User: What is the target, and where does the binder sit?

Reply: It is a cupin domain-containing protein from Pseudomonadota. The site combines a greasy helical face, a neighboring sheet and nearby loops.

User: Here is the target sequence: MDPLSEVLSLLSTQSSVFAGLKAGGDWAIDFPPPDGIKFNAIVEGACWLTVEGVEQPIRLETGDCFLLSRKRAFSLRSDLTLPAIRSDEIYRHAVNGIARCGTADVFFLIGGRGGIRNSVCEAG

And the starting 74-residue minibinder: MSKRLIAELPVKDPDTGKEVLTLILDVDLDTGEVKIIQRDKNGTSRVTVPLSEAFDYIIRMLEGVAKKLAEEEQ

Predicted structure:
């Protein structure tokens, strides 16, 4: 494990506001507009990020982070052509804040949100 | 022998596609402390916190960044 992944993994095991996503194969997840900020870091693998109102999808790879500071819906996906599943359906079955989607664990993302409300904690 | 882990995390704003800050995380595994370094166009700040508090601190710091970004747009 490289130092970047090791640091991010340590943070994910030591924090009370952590959320995570493990995925692989064909997957796509739609997230509602957050109540505050969203911060995500890609620990392993790669994905596409799409944001409501932003025309260009963004490729995220290991070590990339994003800060979504506006209340916009977004998606995380392995492929831009796939139909998406709602994030609340994915996170209903999360274990220790880590949800799983798709057929493998080749992608790992950690995240958190500011302005935490009475909602379920979700990555992304 | 003590173990230190250092990671540099560029943080992007998806609306602009631009990096808005760099986080440098310097973890001292012997002490369980993390030095969090925020470097942006306005300068550099540093703080040291226990590892168990580091993610919470990062999120709170990023709320401040988001607030400053919103003020610049208005």
């Amino acid at each position: 494990m490289d130092p970047l992944s090791e640091v991010l993994s340590l943070l994910s095991t030591q924090s009370s506001v952590f959320a995570g996503l493990k995925a692989g194969g064909d997957w796509a997840i739609d997230f509602p507009p957050p109540d505050g900020i969203k911060f995500n870091a890609i620990v392993e693998g790669a994905c596409w990020l799409t944001v409501e109102g932003v025309e260009q999808p963004i490729r995220l790879e290991t070590g990339d982070c994003f800060l979504l500071s506006r209340k916009r819906a977004f998606s995380l996906r392995s492929d831009l052509t796939l139909p998406a599943i709602r994030s609340d359906e994915i996170y209903r079955h999360a274990v220790n804040g880590i949800a799983r989607c798709g057929t493998a664990d080749v992608f790992f993302l950690i995240g958190g949100r500011g302005g935490i409300r009475n909602s379920v904690c979700e990555a992304g | 022998m003590s173990k230190r882990l250092i990671a540099e995390l560029p943080v992007k704003d998806p609306d602009t596609g631009k990096e808005v800050l760099t986080l440098i995380l310097d973890v001292d595994l012997d002490t369980g402390e993390v030095k969090i370094i925020q470097r942006d166009k306005n300068g550099t700040s540093r703080v040291t916190v226990p590892l168990s508090e580091a993610f919470d601190y990062i999120i709170r710091m990023l709320e401040g960044v988001a607030k400053k970004l919103a003020e610049e747009e208005q």

How should I read the trials?

Reply: All structures and binding effects here are computed, not measured. Each trial mutates the best binder so far, the incumbent, and is compared with it.

User: Trial 1 makes Lys12Phe, Leu29Glu and Phe55Arg. Lys12 pairs with the backbone of target Cys65 and Leu67, Leu29 grazes target Leu10, and Phe55 nestles among target Leu11, Phe18 and Phe39. Does the binder hold on differently?

Reply: Yes, its predicted hold is far weaker, with no reliable pose. Burying arginine in a greasy pocket is a plausible cause, though the mutations aren't separated.

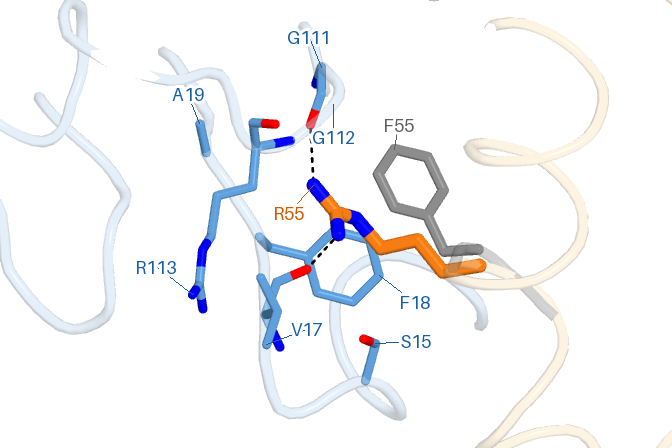
Phe55Arg near target Ser15, Val17 and Phe18, with the old side chain gray, the new one orange and target residues blue. Each close-up shows one of several predicted models, with close polar atoms joined by dashes; only those that persist from model to model count as bonds in the text.

User: Trial 2 makes Ala54Gly and Val65Gln. In the binder's helix, Ala54 brushes target Leu11 and Val65 rests on target Leu67. What is the impact?

Reply: Strongly negative in the prediction, without a dependable pose. Glycine may loosen the helix, and polar glutamine may suit leucine poorly.

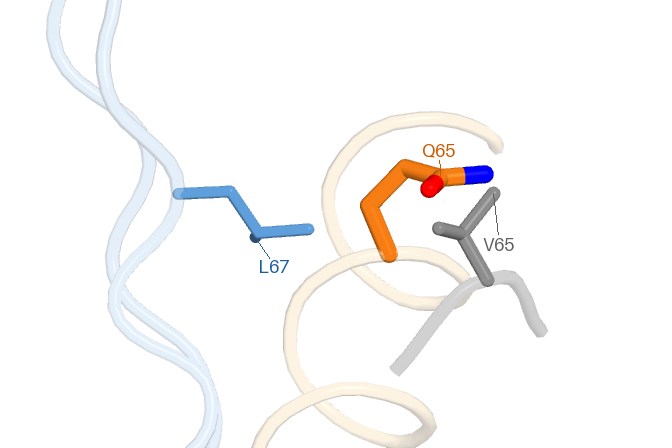
Val65Gln beside target Leu67, laid onto the incumbent's pose.

User: Trial 3 makes Leu5Arg, Phe55Val and Asp56Tyr. Leu5 touches target Glu6 and Val7, Phe55 fills its pocket, and Asp56 hydrogen-bonds to target Ser15. Is affinity gained or lost?

Reply: Predicted affinity falls. Arg5 forms a salt bridge with target Glu6 but leaves Val7, and Tyr56 trades its hydrogen bond for contact with target Cys121. Val55 no longer reaches target Phe18 or Phe39, so it probably underfills the pocket.

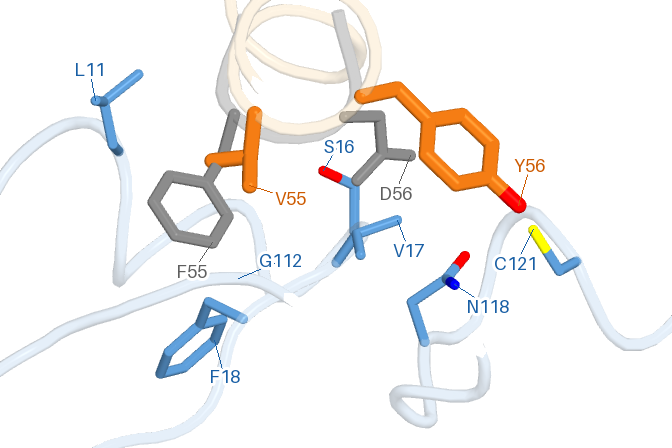
Phe55Val and Asp56Tyr near target Leu11, Val17 and Cys121.

User: Trial 4 makes Glu8Asp, Phe55Trp and Leu62Lys. Glu8 skims target Leu4, Phe55 occupies the pocket, and Leu62 covers target Phe39 and Leu67. Is that bad news?

Reply: Yes, predicted binding is far worse, and no convincing pose emerges. Tryptophan may crowd the pocket, or lysine may put charge against nonpolar surface.

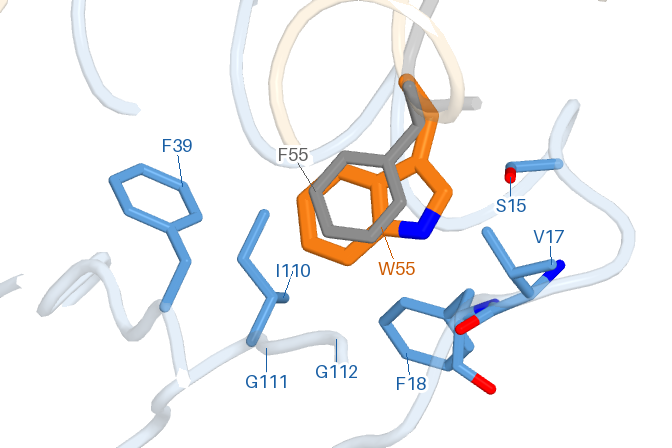
Phe55Trp near target Phe18 and Phe39, laid onto the incumbent's pose.

User: Trial 5 makes Ala7Leu, Pro10Val and Leu51Asn. Ala7 sits against target Leu4 and Val7, Pro10 grazes target Gly63 to Cys65, and Leu51 meets target Gln14. Does binding suffer?

Reply: Yes, heavily in the model, which finds no trustworthy pose. Leucine may be too big for alanine's space, but that is a guess.

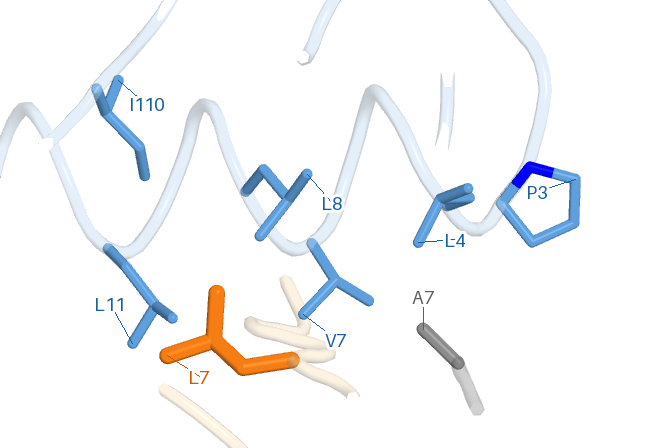
Ala7Leu near target Leu4 and Val7, laid onto the incumbent's pose.

User: Trial 6 makes Met1Leu, Pro10Ser and Leu21Ala. Only Pro10, in the binder's first strand, touches the target, and lightly. Does the grip change?

Reply: Yes, it is predicted to tighten, and this becomes the incumbent. Ser10 makes backbone hydrogen bonds with target Gly63 and Cys65, although binder Val11 loses some packing. Proline lacks a backbone NH, so replacing it likely lets the strands pair further. The other mutations make no lasting contact.

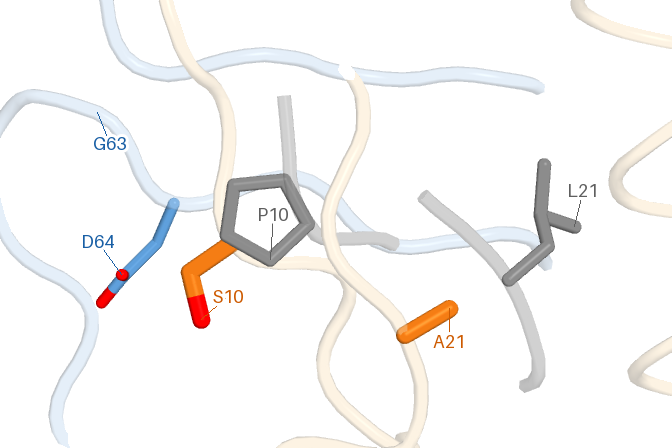
Pro10Ser and Leu21Ala, with target Gly63 and Asp64.

User: Trial 7 makes Phe55Met and Glu73Arg. Phe55 now touches target Ser15 and Phe39, while Glu73 has no steady partner. How is binding affected?

Reply: Positively, by prediction, so both mutations carry forward. Met55 contacts target Leu11 and Phe39, while Arg73 finds no partner. Flexible, nonpolar methionine may fit the pocket better, though it isn't tested alone.

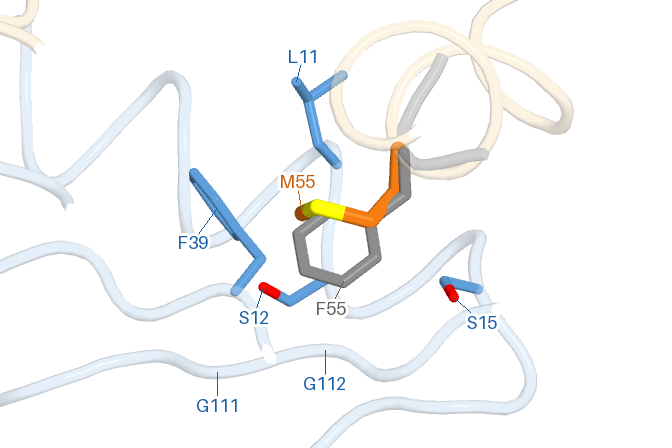
Phe55Met among target Leu11, Ser15 and Phe39.

User: Trial 8 makes Leu9Phe, Leu51Met and Ile59Ala. Leu9 lies against target Leu4, Leu8, Gly63 and Cys65, Leu51 against target Leu10 and Gln14, and Ile59 against target Phe39, Arg113 and Gly114. Gain or loss?

Reply: A large predicted loss. Phe9 shifts from target Leu8 toward Phe39, and Met51 adds target Leu11. Ala59 keeps only target Arg113, so lost helix packing may contribute.

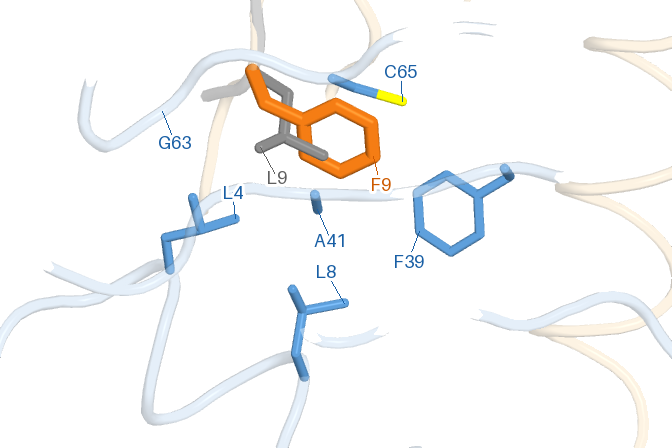
Leu9Phe near target Leu4, Phe39 and Cys65.

User: Trial 9 combines Leu9Phe and Ile59Ala, from those same contacts, with Ala70Glu, where alanine has no steady partner. Is this bad for binding?

Reply: Yes, modelled binding drops sharply. Phe9 touches target Leu4, Leu8 and Ala41, Ala59 hardly reaches the target, and Glu70 forms a salt bridge with target Arg70. The pair shared with trial 8 looks costly on this incumbent.

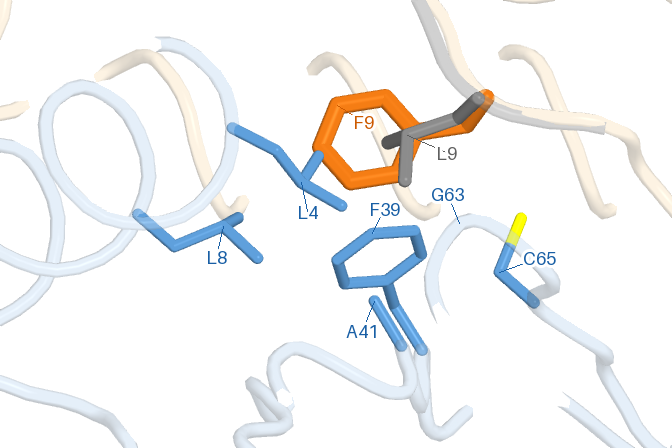
Leu9Phe near target Leu4, Leu8 and Ala41.

User: Trial 10 makes Pro14Ala, Asp15Leu and Ala70Glu. In a binder loop, Pro14 touches target Leu68 and Asp15 forms salt bridges with target Arg70 and Arg72. Ala70 is unengaged. Does binding suffer?

Reply: No, predicted binding rises, giving a new incumbent. Ala14 contacts target Phe66 and Leu68 and hydrogen-bonds to the Leu67 backbone. Leu15 leans on target Arg70, while Glu70 takes over that salt bridge and hydrogen-bonds to target Ser69. Removing proline again seems to extend strand pairing, though the credit cannot be divided.

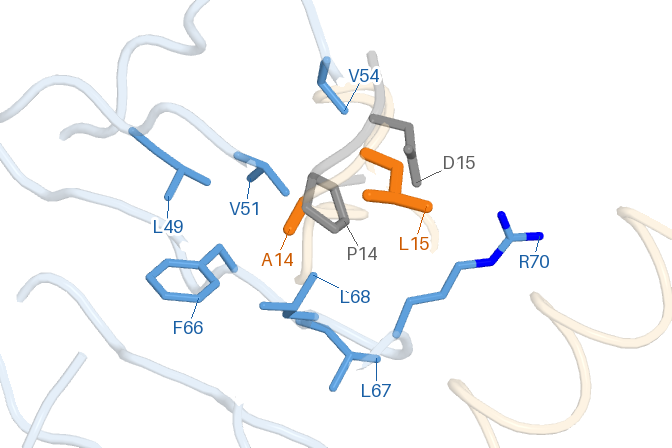
Pro14Ala and Asp15Leu beside target Phe66, Leu67, Leu68 and Arg70.

User: Trial 11 makes Leu9Lys, Ser10Arg and Lys12Tyr. Leu9 sits among target Leu4, Leu8 and Ala41, Ser10 pairs with the target strand, and Lys12 forms a salt bridge with target Asp64. Does the hold change?

Reply: Yes, it is predicted to weaken greatly. Lys9 reaches the target Ile42 backbone but brings charge among leucines. Arg10 loses the bond to target Gly63, and Tyr12 loses the salt bridge. Each could contribute.

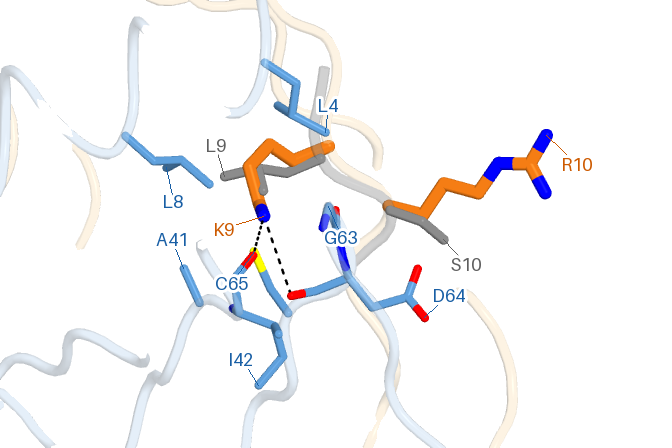
Leu9Lys and Ser10Arg near target Leu8, Ile42 and Gly63.

User: Trial 12 makes Lys3Arg, Leu9Phe and Leu51Met. Lys3 has no steady contact, Leu9 is in its greasy niche, and Leu51 touches target Leu10 and Gln14. What is the effect?

Reply: Negligible, most likely: predicted binding is about level, and the incumbent stays. Phe9 keeps target Leu4, Leu8 and Ala41, Met51 adds target Leu11, and Arg3 remains free. These nonpolar swaps appear tolerable.

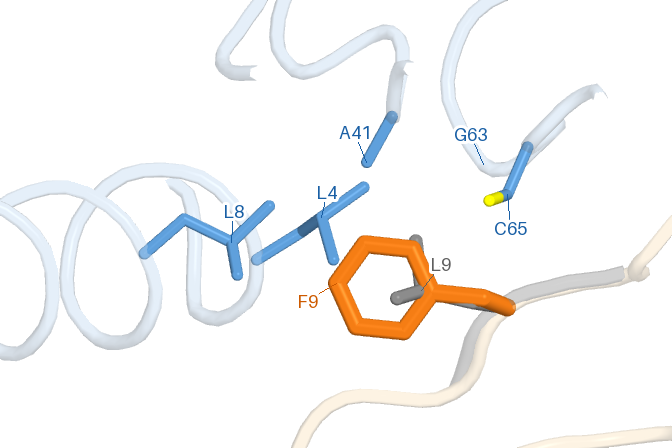
Leu9Phe among target Leu4, Leu8 and Ala41.

User: Trial 13 makes Leu9Phe, Ala54Gly and Ile59Ala. Leu9 is as before, Ala54 brushes target Leu11, and Ile59 now touches only target Phe39. Does affinity rise or fall?

Reply: Neither appreciably, by prediction, so the incumbent stands. Phe9 meets target Leu4, Gly63 and Cys65, while Gly54 and Ala59 keep their partners. Perhaps the longer strand pairing cushions mutations that earlier accompanied large losses, but the contacts don't settle it.

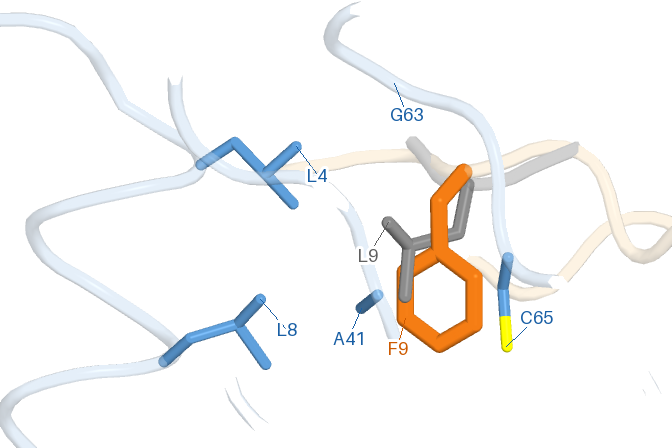
Leu9Phe near target Leu4, Gly63 and Cys65.

User: Trial 14 makes Leu25Arg and Ser52Val. Leu25, in the binder's second strand, touches target Val7, and Ser52 skims target Gln14. Is that harmful?

Reply: Yes, predicted binding declines. Val52 still only skims. Arg25 lies against target Val7 and Leu8, and binder Leu9 loses target Leu4 and Leu8, suggesting that the charge disturbs this greasy cluster.

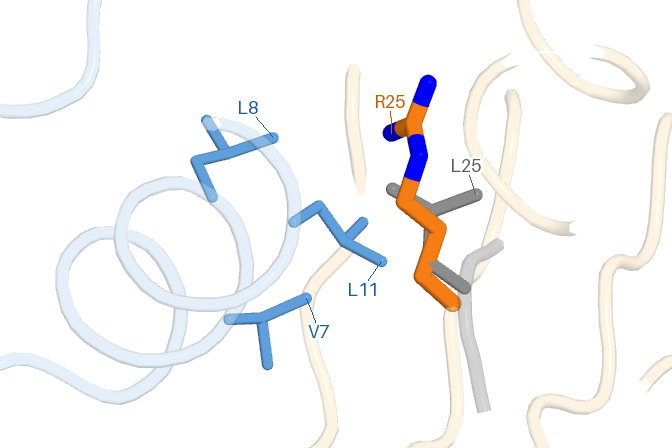
Leu25Arg near target Val7, Leu8 and Leu11.

User: Trial 15 makes Ala14Pro and Leu15Ile. Ala14 bonds to the target Leu67 backbone, and Leu15 rests on target Arg70. Bad news?

Reply: Yes, modelled binding suffers. Pro14 cannot donate that hydrogen bond, binder Lys12 also loses its bond to target Leu67, and Ile15 moves to target Val54. The strand pairing apparently frays.

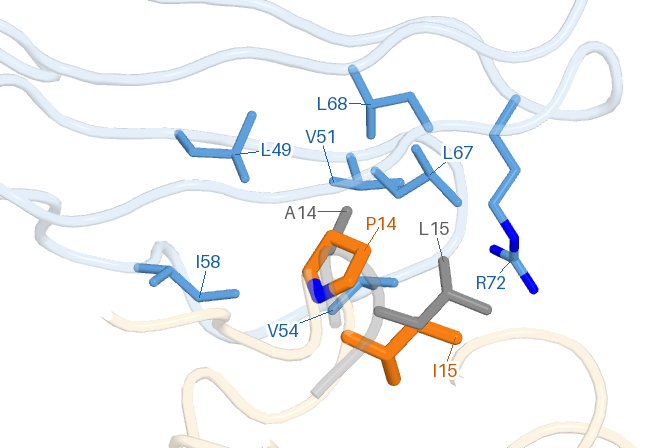
Ala14Pro and Leu15Ile near target Val54, Leu67 and Leu68.

User: Trial 16 makes Leu9Ile, Asp13Asn and Leu15Ile. Leu9 occupies its niche, Asp13 grazes target Ile58 and Leu67, and Leu15 touches target Arg70. Does the binder hold differently?

Reply: Yes, its predicted hold weakens. Ile9 trades target Ala41 and Gly63 for Cys65, Asn13 changes little, and Ile15 leaves target Arg70 for Val54, Leu68 and Arg72. Leu15Ile also features in trial 15, making it a suspect.

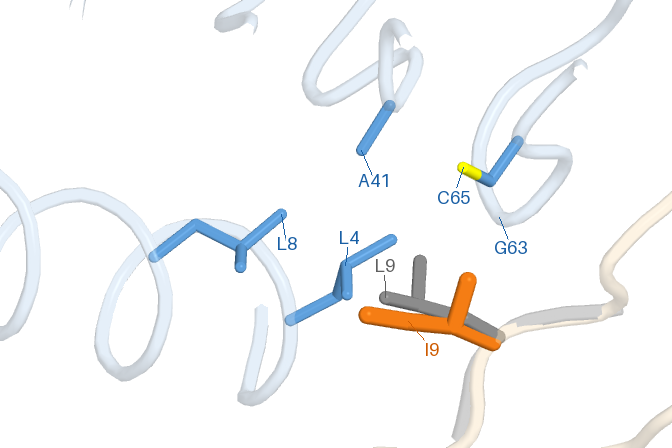
Leu9Ile among target Leu4, Leu8 and Cys65.

User: Which design is best overall?

Reply: The one from trial 10, predicted to bind far better than the start. It carries Met1Leu, Pro10Ser, Pro14Ala, Asp15Leu, Leu21Ala, Phe55Met, Ala70Glu and Glu73Arg.

Its sequence is: LSKRLIAELSVKDALTGKEVATLILDVDLDTGEVKIIQRDKNGTSRVTVPLSEAMDYIIRMLEGVAKKLEEERQ

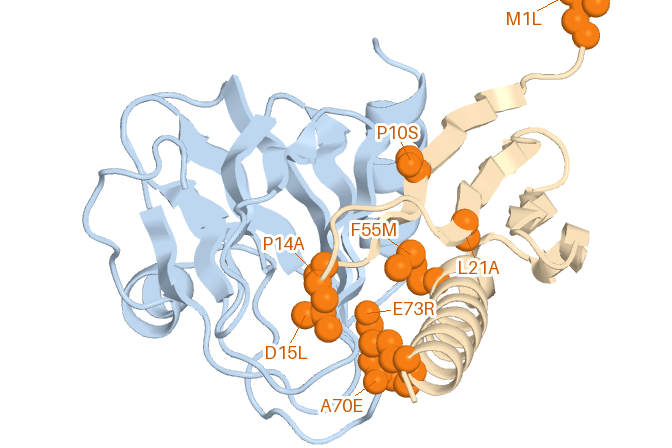
The final complex, with the target pale blue, the binder pale orange and side chains that differ from the start as orange spheres.

User: What does this target want from a binder?

Reply: The predictions favor a strand that pairs with the target backbone from Gly63 to Leu67 through binder positions 10, 12 and 14, without proline at 10 or 14.

They also favor nonpolar cover: binder Leu5, small Ala7, leucine or phenylalanine at 9, and Leu25 on the target's Leu4, Val7 and Leu8 face. Binder Met55 and Leu62 cover target Phe39, and binder Val65 covers target Leu67.

Charges fit at the rim, with binder Lys12 opposite target Asp64 and binder Glu70 opposite target Arg70, which binder Leu15 also touches.

The predictions argue against charge at binder positions 9, 25, 55 and 62, valine or tryptophan at 55, and isoleucine at 15. Because every trial changes several residues, these preferences remain inferences.